# Reading a nanobody's interface with a bacterial RidA protein

The starting design is a nanobody modelled against a bacterial RidA family protein.

Target: MGKAINGTGVAPAIGPYSAAIVTGDLLFCSGQLGMDPATGDLRDGVAAQAEQALVNLRALLAAAGFGVEHVVKCTIFLTNLADFATVNEIYGRTFSEPYPARSTVQVAGLPKGGLVEIEAIAQRVG

Starting nanobody: QVKLQQSGGGLVQPGGSLRLSCAASESILRFMVAGWYRQAPGNQRELVATIGMNGATKYADSVKGRFTISRDNAKNTVYLQMNNLEPGDTAVYYCNLKRVNLWGEDEHYWGQGTQVTVSS

Predicted starting complex, target first:
Amino acid sequence: MGKAINGTGVAPAIGPYSAAIVTGDLLFCSGQLGMDPATGDLRDGVAAQAEQALVNLRALLAAAGFGVEHVVKCTIFLTNLADFATVNEIYGRTFSEPYPARSTVQVAGLPKGGLVEIEAIAQRVG
Amino acid sequence: QVKLQQSGGGLVQPGGSLRLSCAASESILRFMVAGWYRQAPGNQRELVATIGMNGATKYADSVKGRFTISRDNAKNTVYLQMNNLEPGDTAVYYCNLKRVNLWGEDEHYWGQGTQVTVSS
């Protein structure tokens, strides 16, 4: 039923998961790390990682035929909640009103030693 | 474990061209990034070029415009086309495949190395 999203401009899925799944009018995006898709390396520091994660998310949305305006839910994973304000400022540059619903949580760790990961759910306006 | 078999390389005059190949023993679609690195005598191994699964590329400044990385997913092979070679390009070239393991750590797989020598 769901269709996996892959292709040019999308950060690759390198395990037993899809970068995103379209099912009906909904898009479920895998969490995006602040990873340069050309090198697979994390950017240096939480601010640069948040910027890159949002760039990667925008590219993933576009590959699926969605835009940031279709995002209805985000989850932000941080390894340190002290970074909340920094990440929140950067996040706010990507979205406009009405903002997606959002959870922000601290986790014990992220892949590659990441400092931030951002996942989204989007819905097409029909 | 994936095995990487390199070919190409050799001796070439300044201004010449070479094409390096790196054949993987399994599908390169299982890896996040493929790349070429090089190491000259007395130097650390340095990045030359990378290509992600999505086609995004990165090049060292010293090779931009002269080198092109590409991949053939059907042949599980990564290439480095090296044009307008200079003596400073003399090095052992290594291909690399990179993925993230189940513990979230980078894993690198290296080819055996191919000598490229640019001299008259």
């Amino acid at each position: 039923m769901g269709k996996a999203i892959n292709g040019t401009g999308v950060a690759p899925a390198i395990g037993p998961y899809s970068a995103a799944i379209v099912t009906g009018d909904l898009l479920f995006c895998s969490g995006q790390l602040g990873m340069d898709p050309a090198t697979g390396d994390l950017r240096d520091g939480v601010a640069a990682q948040a910027e890159q994660a949002l760039v990667n998310l925008r590219a993933l949305l576009a590959a699926a035929g969605f835009g940031v305006e279709h995002v209805v839910k985000c989850t932000i994973f941080l390894t340190n909640l002290a970074d909340f304000a920094t990440v929140n400022e950067i996040y706010g540059r990507t979205f406009s009103e009405p903002y997606p619903a959002r959870s922000t949580v601290q986790v014990a760790g992220l892949p590659k030693g990441g400092l931030v990961e951002i996942e989204a759910i989007a819905q097409r306006v029909g | 474990q994936v095995k990487l078999q390199q070919s190409g390389g050799g001796l070439v005059q300044p201004g010449g061209s070479l094409r390096l190949s790196c054949a993987a023993s399994e599908s390169i679609l299982r890896f996040m990034v493929a790349g070429w690195y090089r190491q000259a005598p007395g130097n650390q191994r340095e990045l030359v070029a990378t290509i992600g699964m999505n086609g995004a590329t990165k090049y060292a400044d010293s090779v931009k415009g002269r080198f092109t990385i590409s991949r053939d997913n059907a042949k599980n092979t990564v290439y480095l086309q090296m044009n307008n070679l200079e003596p400073g390009d003399t090095a052992v070239y290594y291909c690399n495949l990179k993925r993230v393991n189940l513990w979230g750590e980078d894993e690198h797989y290296w080819g055996q190395g191919t000598q490229v020598t640019v001299s008259s």

Numbering runs sequentially along each chain, without an antibody scheme. The nanobody's CDR1 and CDR2 rest mainly on target P12 and the stretch from M35 to G40, while CDR3 reaches target I14, T39, G40, D41 and K112.

All structures and binding changes here are computed, and none has been checked by measurement. Each mutant is built on the best design so far and compared with it, and its substitutions are kept only if predicted binding improves.

## A56Y

Nanobody A56, in CDR2, lies against target P37 and A38. What is the predicted impact of A56Y? Binding strength decreases. The mutant has no reliable pose, perhaps because the ring needs more room than this spot offers.

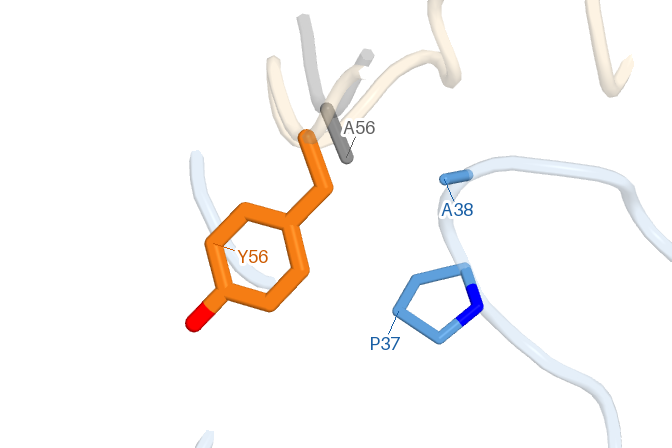
A56Y beside target P37 and A38, with the old side chain gray, the new one orange and target residues blue. Each close-up shows one of several predicted models, with close polar atoms joined by dashes; only those that persist from model to model count as bonds in the text.

## V100R

Nanobody V100, in CDR3, touches target I14 and K112. Would V100R bind better or worse? Far worse, by prediction, with no dependable pose. Arginine probably suits neither greasy I14 nor positively charged K112.

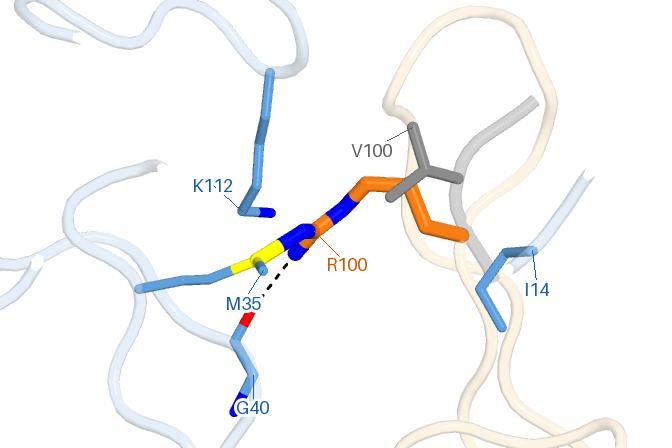
V100R with target I14, M35, G40 and K112.

## K58L

Nanobody K58, in CDR2, leans on target T39. Is predicted binding lower or higher after K58L? Neither; it is essentially the same. Leucine keeps the contact, suggesting that the charge matters little here.

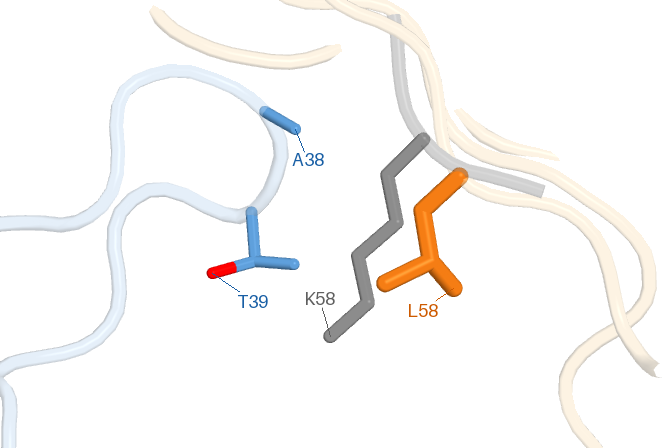
K58L with target A38 and T39.

## N54H and K98P

Nanobody N54, in CDR2, touches target G9. Nanobody K98, in CDR3, hydrogen-bonds to target T39's backbone, rests on G40 and forms a salt bridge with D41, near positive K112. What do N54H and K98P do to binding? Its predicted strength falls sharply, and the pose is uncertain. Proline cannot make lysine's polar bonds, though histidine may share the blame.

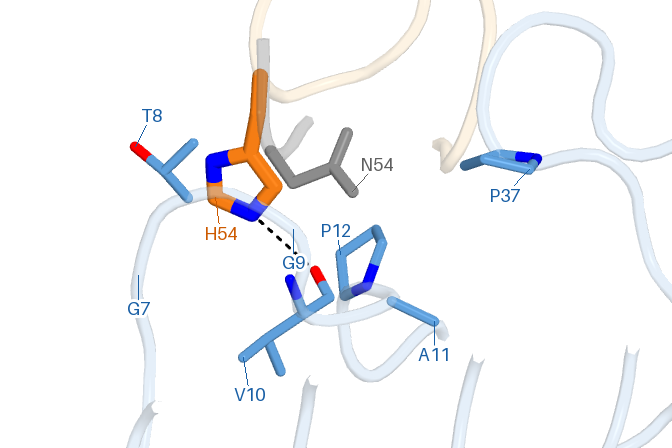
N54H with target G7 through P12, and P37.

## K98R

Nanobody K98 links target T39 and D41. Would K98R, which keeps the charge, bind better or worse? Worse, in the model, with no convincing pose. Charge alone seems insufficient; arginine's broad tip may fit poorly.

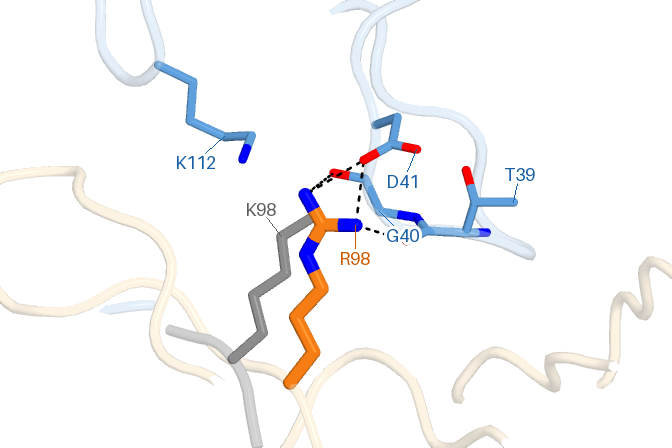
K98R with target T39, G40, D41 and K112.

## K98H

Is binding lower or higher when K98H replaces that same link to target T39 and D41? Predicted binding is lower, again without a trustworthy pose. Histidine is shorter and mostly neutral, so lysine's combination of reach, slimness and charge probably matters.

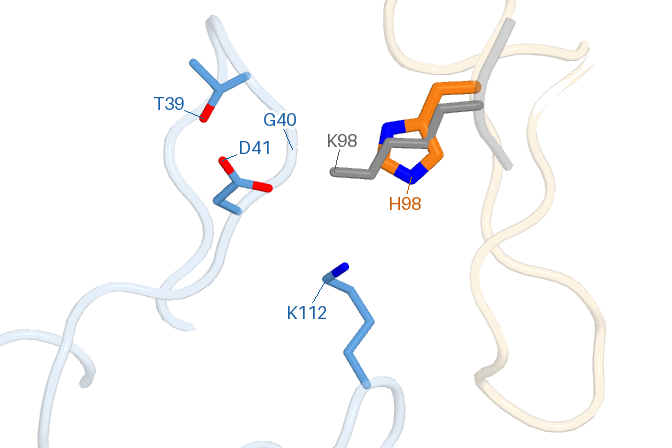
K98H with target T39, G40, D41 and K112.

## N101Q

Nanobody N101, in CDR3, makes no steady target contact. What effect does N101Q have? Predicted binding strength increases, and the substitution stays.

Glutamine only grazes target K112, but neighbouring nanobody L102 now meets target I14 and P111 and forms a backbone hydrogen bond with K112. Nanobody K98 loses its G40 contact and its closeness to K112's like charge. The benefit probably comes from the loop resettling.

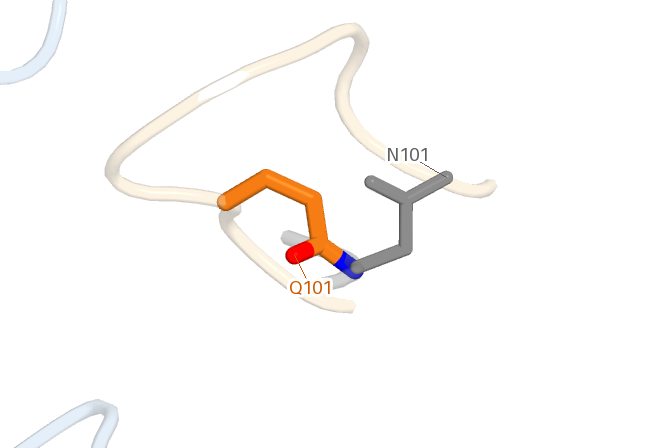
N101Q, with the old binder laid onto the new pose and no target residue close enough to draw.

## N54D and A56S

Nanobody N54 now touches target G9, V10 and P37, sharing a backbone hydrogen bond with G9, while nanobody A56 lies on P37 and A38. Would N54D with A56S bind better or worse? Neither; the prediction is about the same.

Serine hydrogen-bonds to target A38's backbone, but aspartate only brushes the target, and nanobody M32 loses contacts. Gains and losses may cancel.

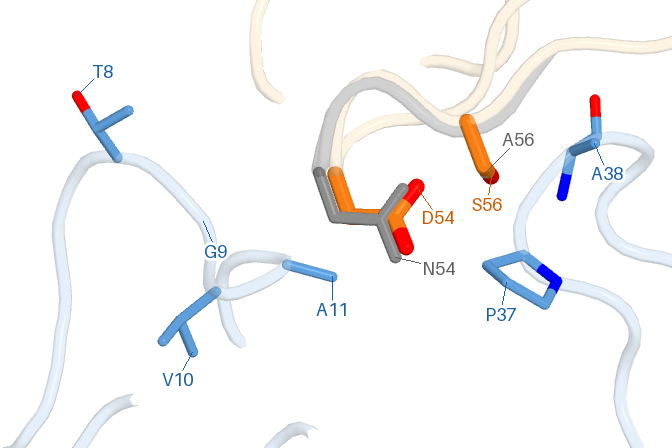
N54D and A56S with target T8 through A11, P37 and A38.

## M32F and G52N

Nanobody M32, in CDR1, rests on target P12, I14 and M35, while nanobody G52, in CDR2, scarcely reaches P37 and A38. Is binding lower or higher after M32F and G52N? Higher, by prediction, and both are kept.

Phenylalanine holds the same nonpolar patch and adds target G40. Asparagine settles against P37 and A38 and hydrogen-bonds to P37's backbone. Nanobody N54 gains hydrogen bonds to target N6 and the G7 backbone. Either substitution could be responsible.

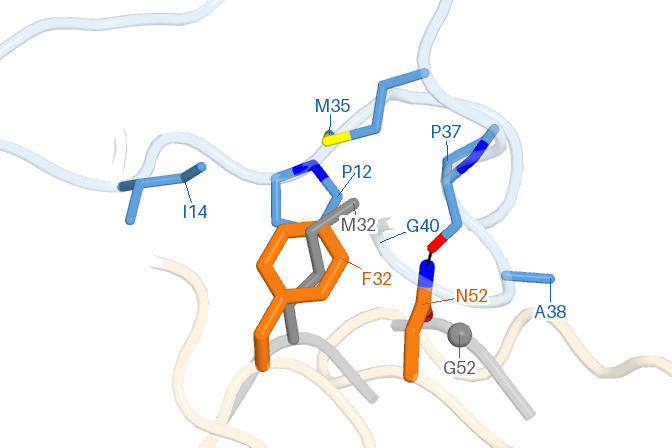
M32F and G52N with target P12, I14, M35, P37, A38 and G40.

## V33N

Nanobody V33, in CDR1, sits against target T39. How does V33N affect binding? Its predicted strength drops steeply. Asparagine only skims target A38 through G40, and nanobody F32 loses its nonpolar patch. A polar amide seems a poor replacement for valine's compact packing.

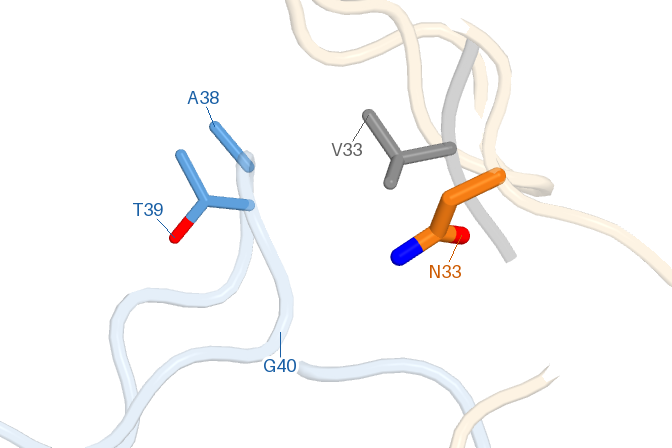
V33N with target A38, T39 and G40.

## L102A

Nanobody L102 touches target I14 and P111 and shares a backbone hydrogen bond with K112. Would L102A bind better or worse? Worse, as modelled. The backbone bond survives, but the packing goes, as does that of nanobody F32. This pocket apparently rewards nonpolar bulk.

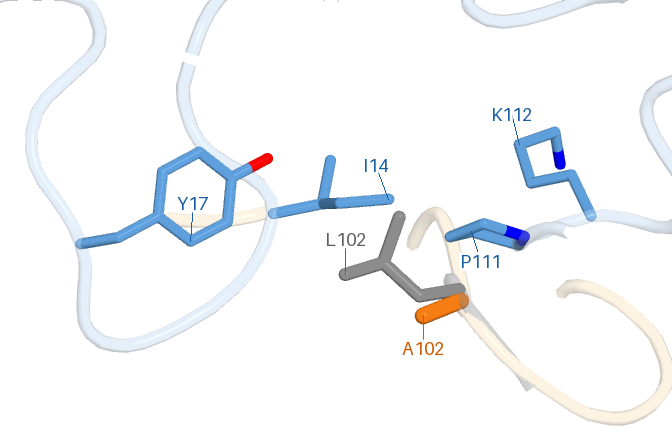
L102A with target I14, Y17, P111 and K112.

## V33P, A56M and L102M

Nanobody V33 touches target T39, A56 touches target A38, and L102 meets target I14, P111 and K112. Is binding lower or higher after V33P, A56M and L102M? It is predicted to be much lower.

M102 keeps leucine's contacts and M56 adds target G9 and P37, but P33 hardly reaches the target and F32 again loses its patch. Proline is a plausible culprit, though it is not isolated.

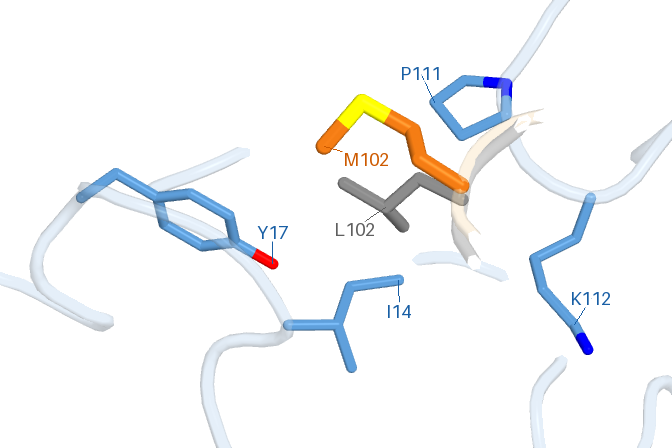
L102M with target I14, Y17, P111 and K112.

## V33S

What happens when V33S puts a small polar residue against target T39 in place of valine? Computed binding strength decreases greatly. Serine loses T39 and merely grazes A38, and nanobody F32 loses its patch. Together with V33N, this suggests that valine's nonpolar, branched shape matters.

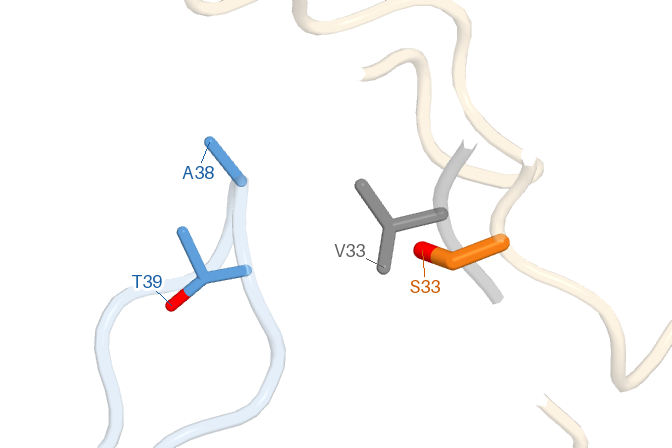
V33S with target A38 and T39.

## K98N and W103I

Nanobody K98 bonds to target T39 and D41, and nanobody W103, in CDR3, lies on target L110 and P111. Would K98N with W103I bind better or worse? The prediction is much worse, with no settled pose. Losing the salt bridge and shrinking the aromatic surface could each contribute.

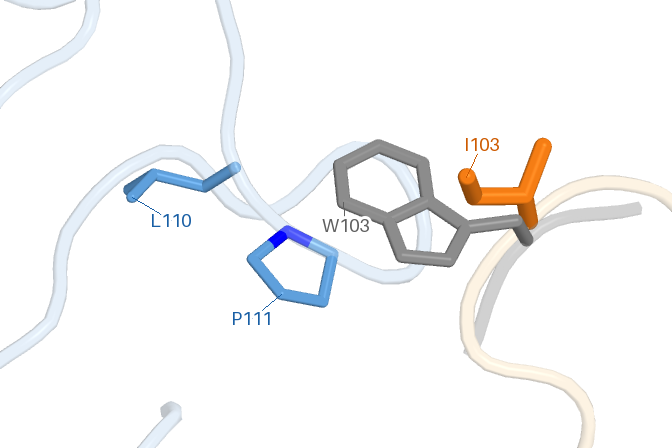
W103I with target L110 and P111.

## F32I and N52K

Nanobody F32 covers target P12, I14, M35 and G40, while nanobody N52 touches P37 and A38 and bonds to P37's backbone. Is binding lower or higher after F32I and N52K? Far lower, by prediction, and the pose is unreliable. Lysine may be too long for asparagine's niche, or isoleucine may fit poorly.

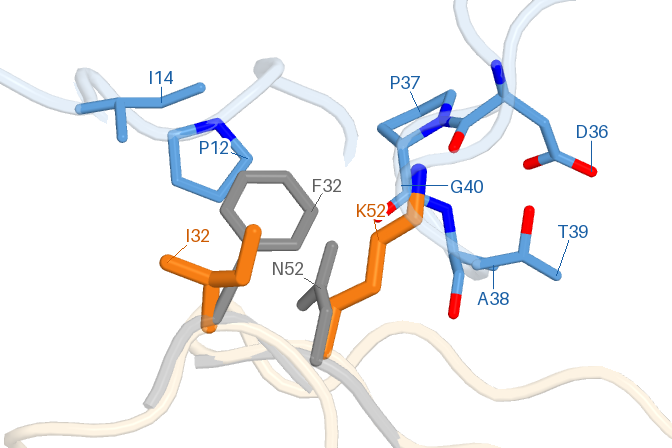
F32I and N52K, laid onto the earlier design's pose, with target P12, I14 and D36 through G40.

## K58Y, L102W and G104D

Nanobody K58 touches target T39 and now forms a salt bridge with D36. Nanobody L102 meets target I14, P111 and K112, while G104, in CDR3, has no steady contact. What is the impact of K58Y, L102W and G104D? Predicted binding strength increases, and all three are kept.

Tryptophan retains the backbone bond and spreads across target I14, L33, M35, P111 and K112. Tyrosine keeps T39 without the salt bridge, and aspartate makes no lasting contact. The fuller pocket is the likeliest explanation, though the three are not separated. Nanobody F32 loses its patch here too, so that loss alone need not be costly.

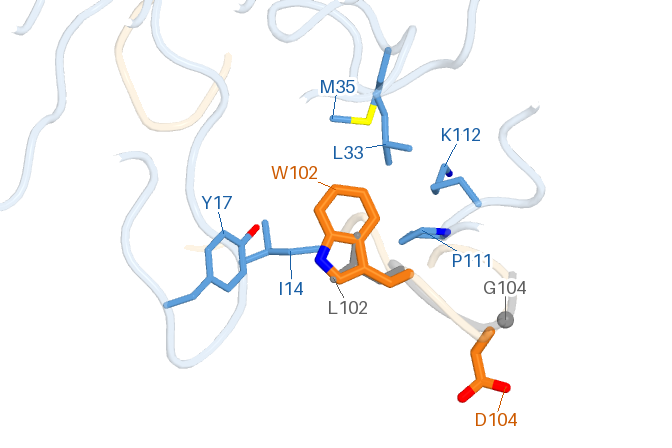
L102W and G104D with target I14, Y17, L33, M35, P111 and K112.

## V33I, N52T and G55E

Nanobody V33 rests on target T39, N52 bonds to target P37's backbone, and G55, in CDR2, grazes target T8. Would V33I, N52T and G55E bind better or worse? Far worse, in the model.

Isoleucine and threonine make only glancing contacts, and glutamate makes no steady one. The hydrogen bond to P37 disappears, as does nanobody N54's bond to target N6. CDR2 may have shifted, but no single substitution can be blamed.

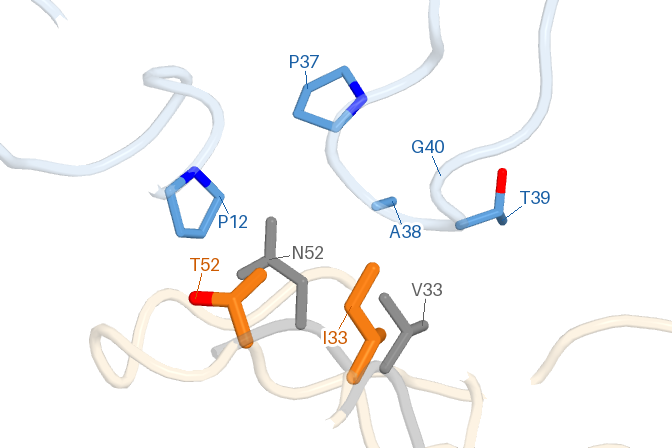
N52T and V33I with target P12 and P37 through G40.

## T50L and W102L

Nanobody T50, in CDR2, hydrogen-bonds to target A38's backbone and touches T39, while nanobody W102 fills the pocket around target I14 and P111. Is binding lower or higher after T50L and W102L? Predicted binding is much lower, without a credible pose. Earlier designs sit well with L102, which casts suspicion on losing threonine's hydroxyl, although reduced pocket filling may contribute.

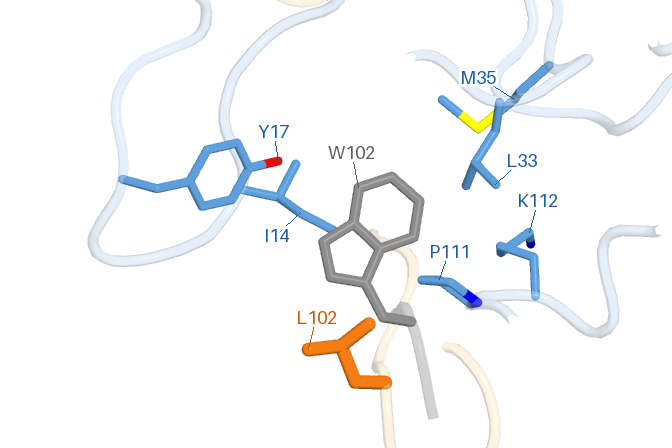
W102L, laid onto the earlier design's pose, with target I14, Y17, L33, M35, P111 and K112.

## What the target wants

The best design overall carries M32F, G52N, K58Y, N101Q, L102W and G104D. It is predicted to bind far better than the start, with a confidently modelled interface.

Final nanobody: QVKLQQSGGGLVQPGGSLRLSCAASESILRFFVAGWYRQAPGNQRELVATINMNGATYYADSVKGRFTISRDNAKNTVYLQMNNLEPGDTAVYYCNLKRVQWWDEDEHYWGQGTQVTVSS

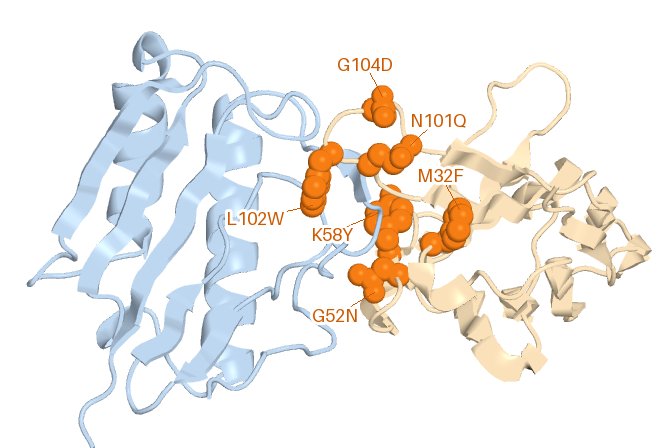
The whole final complex, with the target pale blue, the binder pale orange and side chains that differ from the start as orange spheres.

The predictions favor small polar side chains that bond to the target's exposed backbone: nanobody T50 to A38, N52 to P37, and N54 to G7 and V10. They favor valine at nanobody position 33 against target T39, and lysine at position 98 to join target T39 and D41. Position 58 appears more tolerant.

In CDR3, they favor nonpolar cover, with V100 against target I14, a large side chain such as W102 in the pocket of target I14, L33, M35 and P111, and W103 along target G109 through P111. Nanobody D106 pairs with target K112, and Q101 seems to help indirectly. Support for T50, N52, N54 and W103 rests on contacts and combined substitutions, and D106 is never varied.

The predictions argue against polar residues at nanobody position 33, tyrosine at 56, arginine at 100, alanine at 102, and replacing K98, even with another positive residue.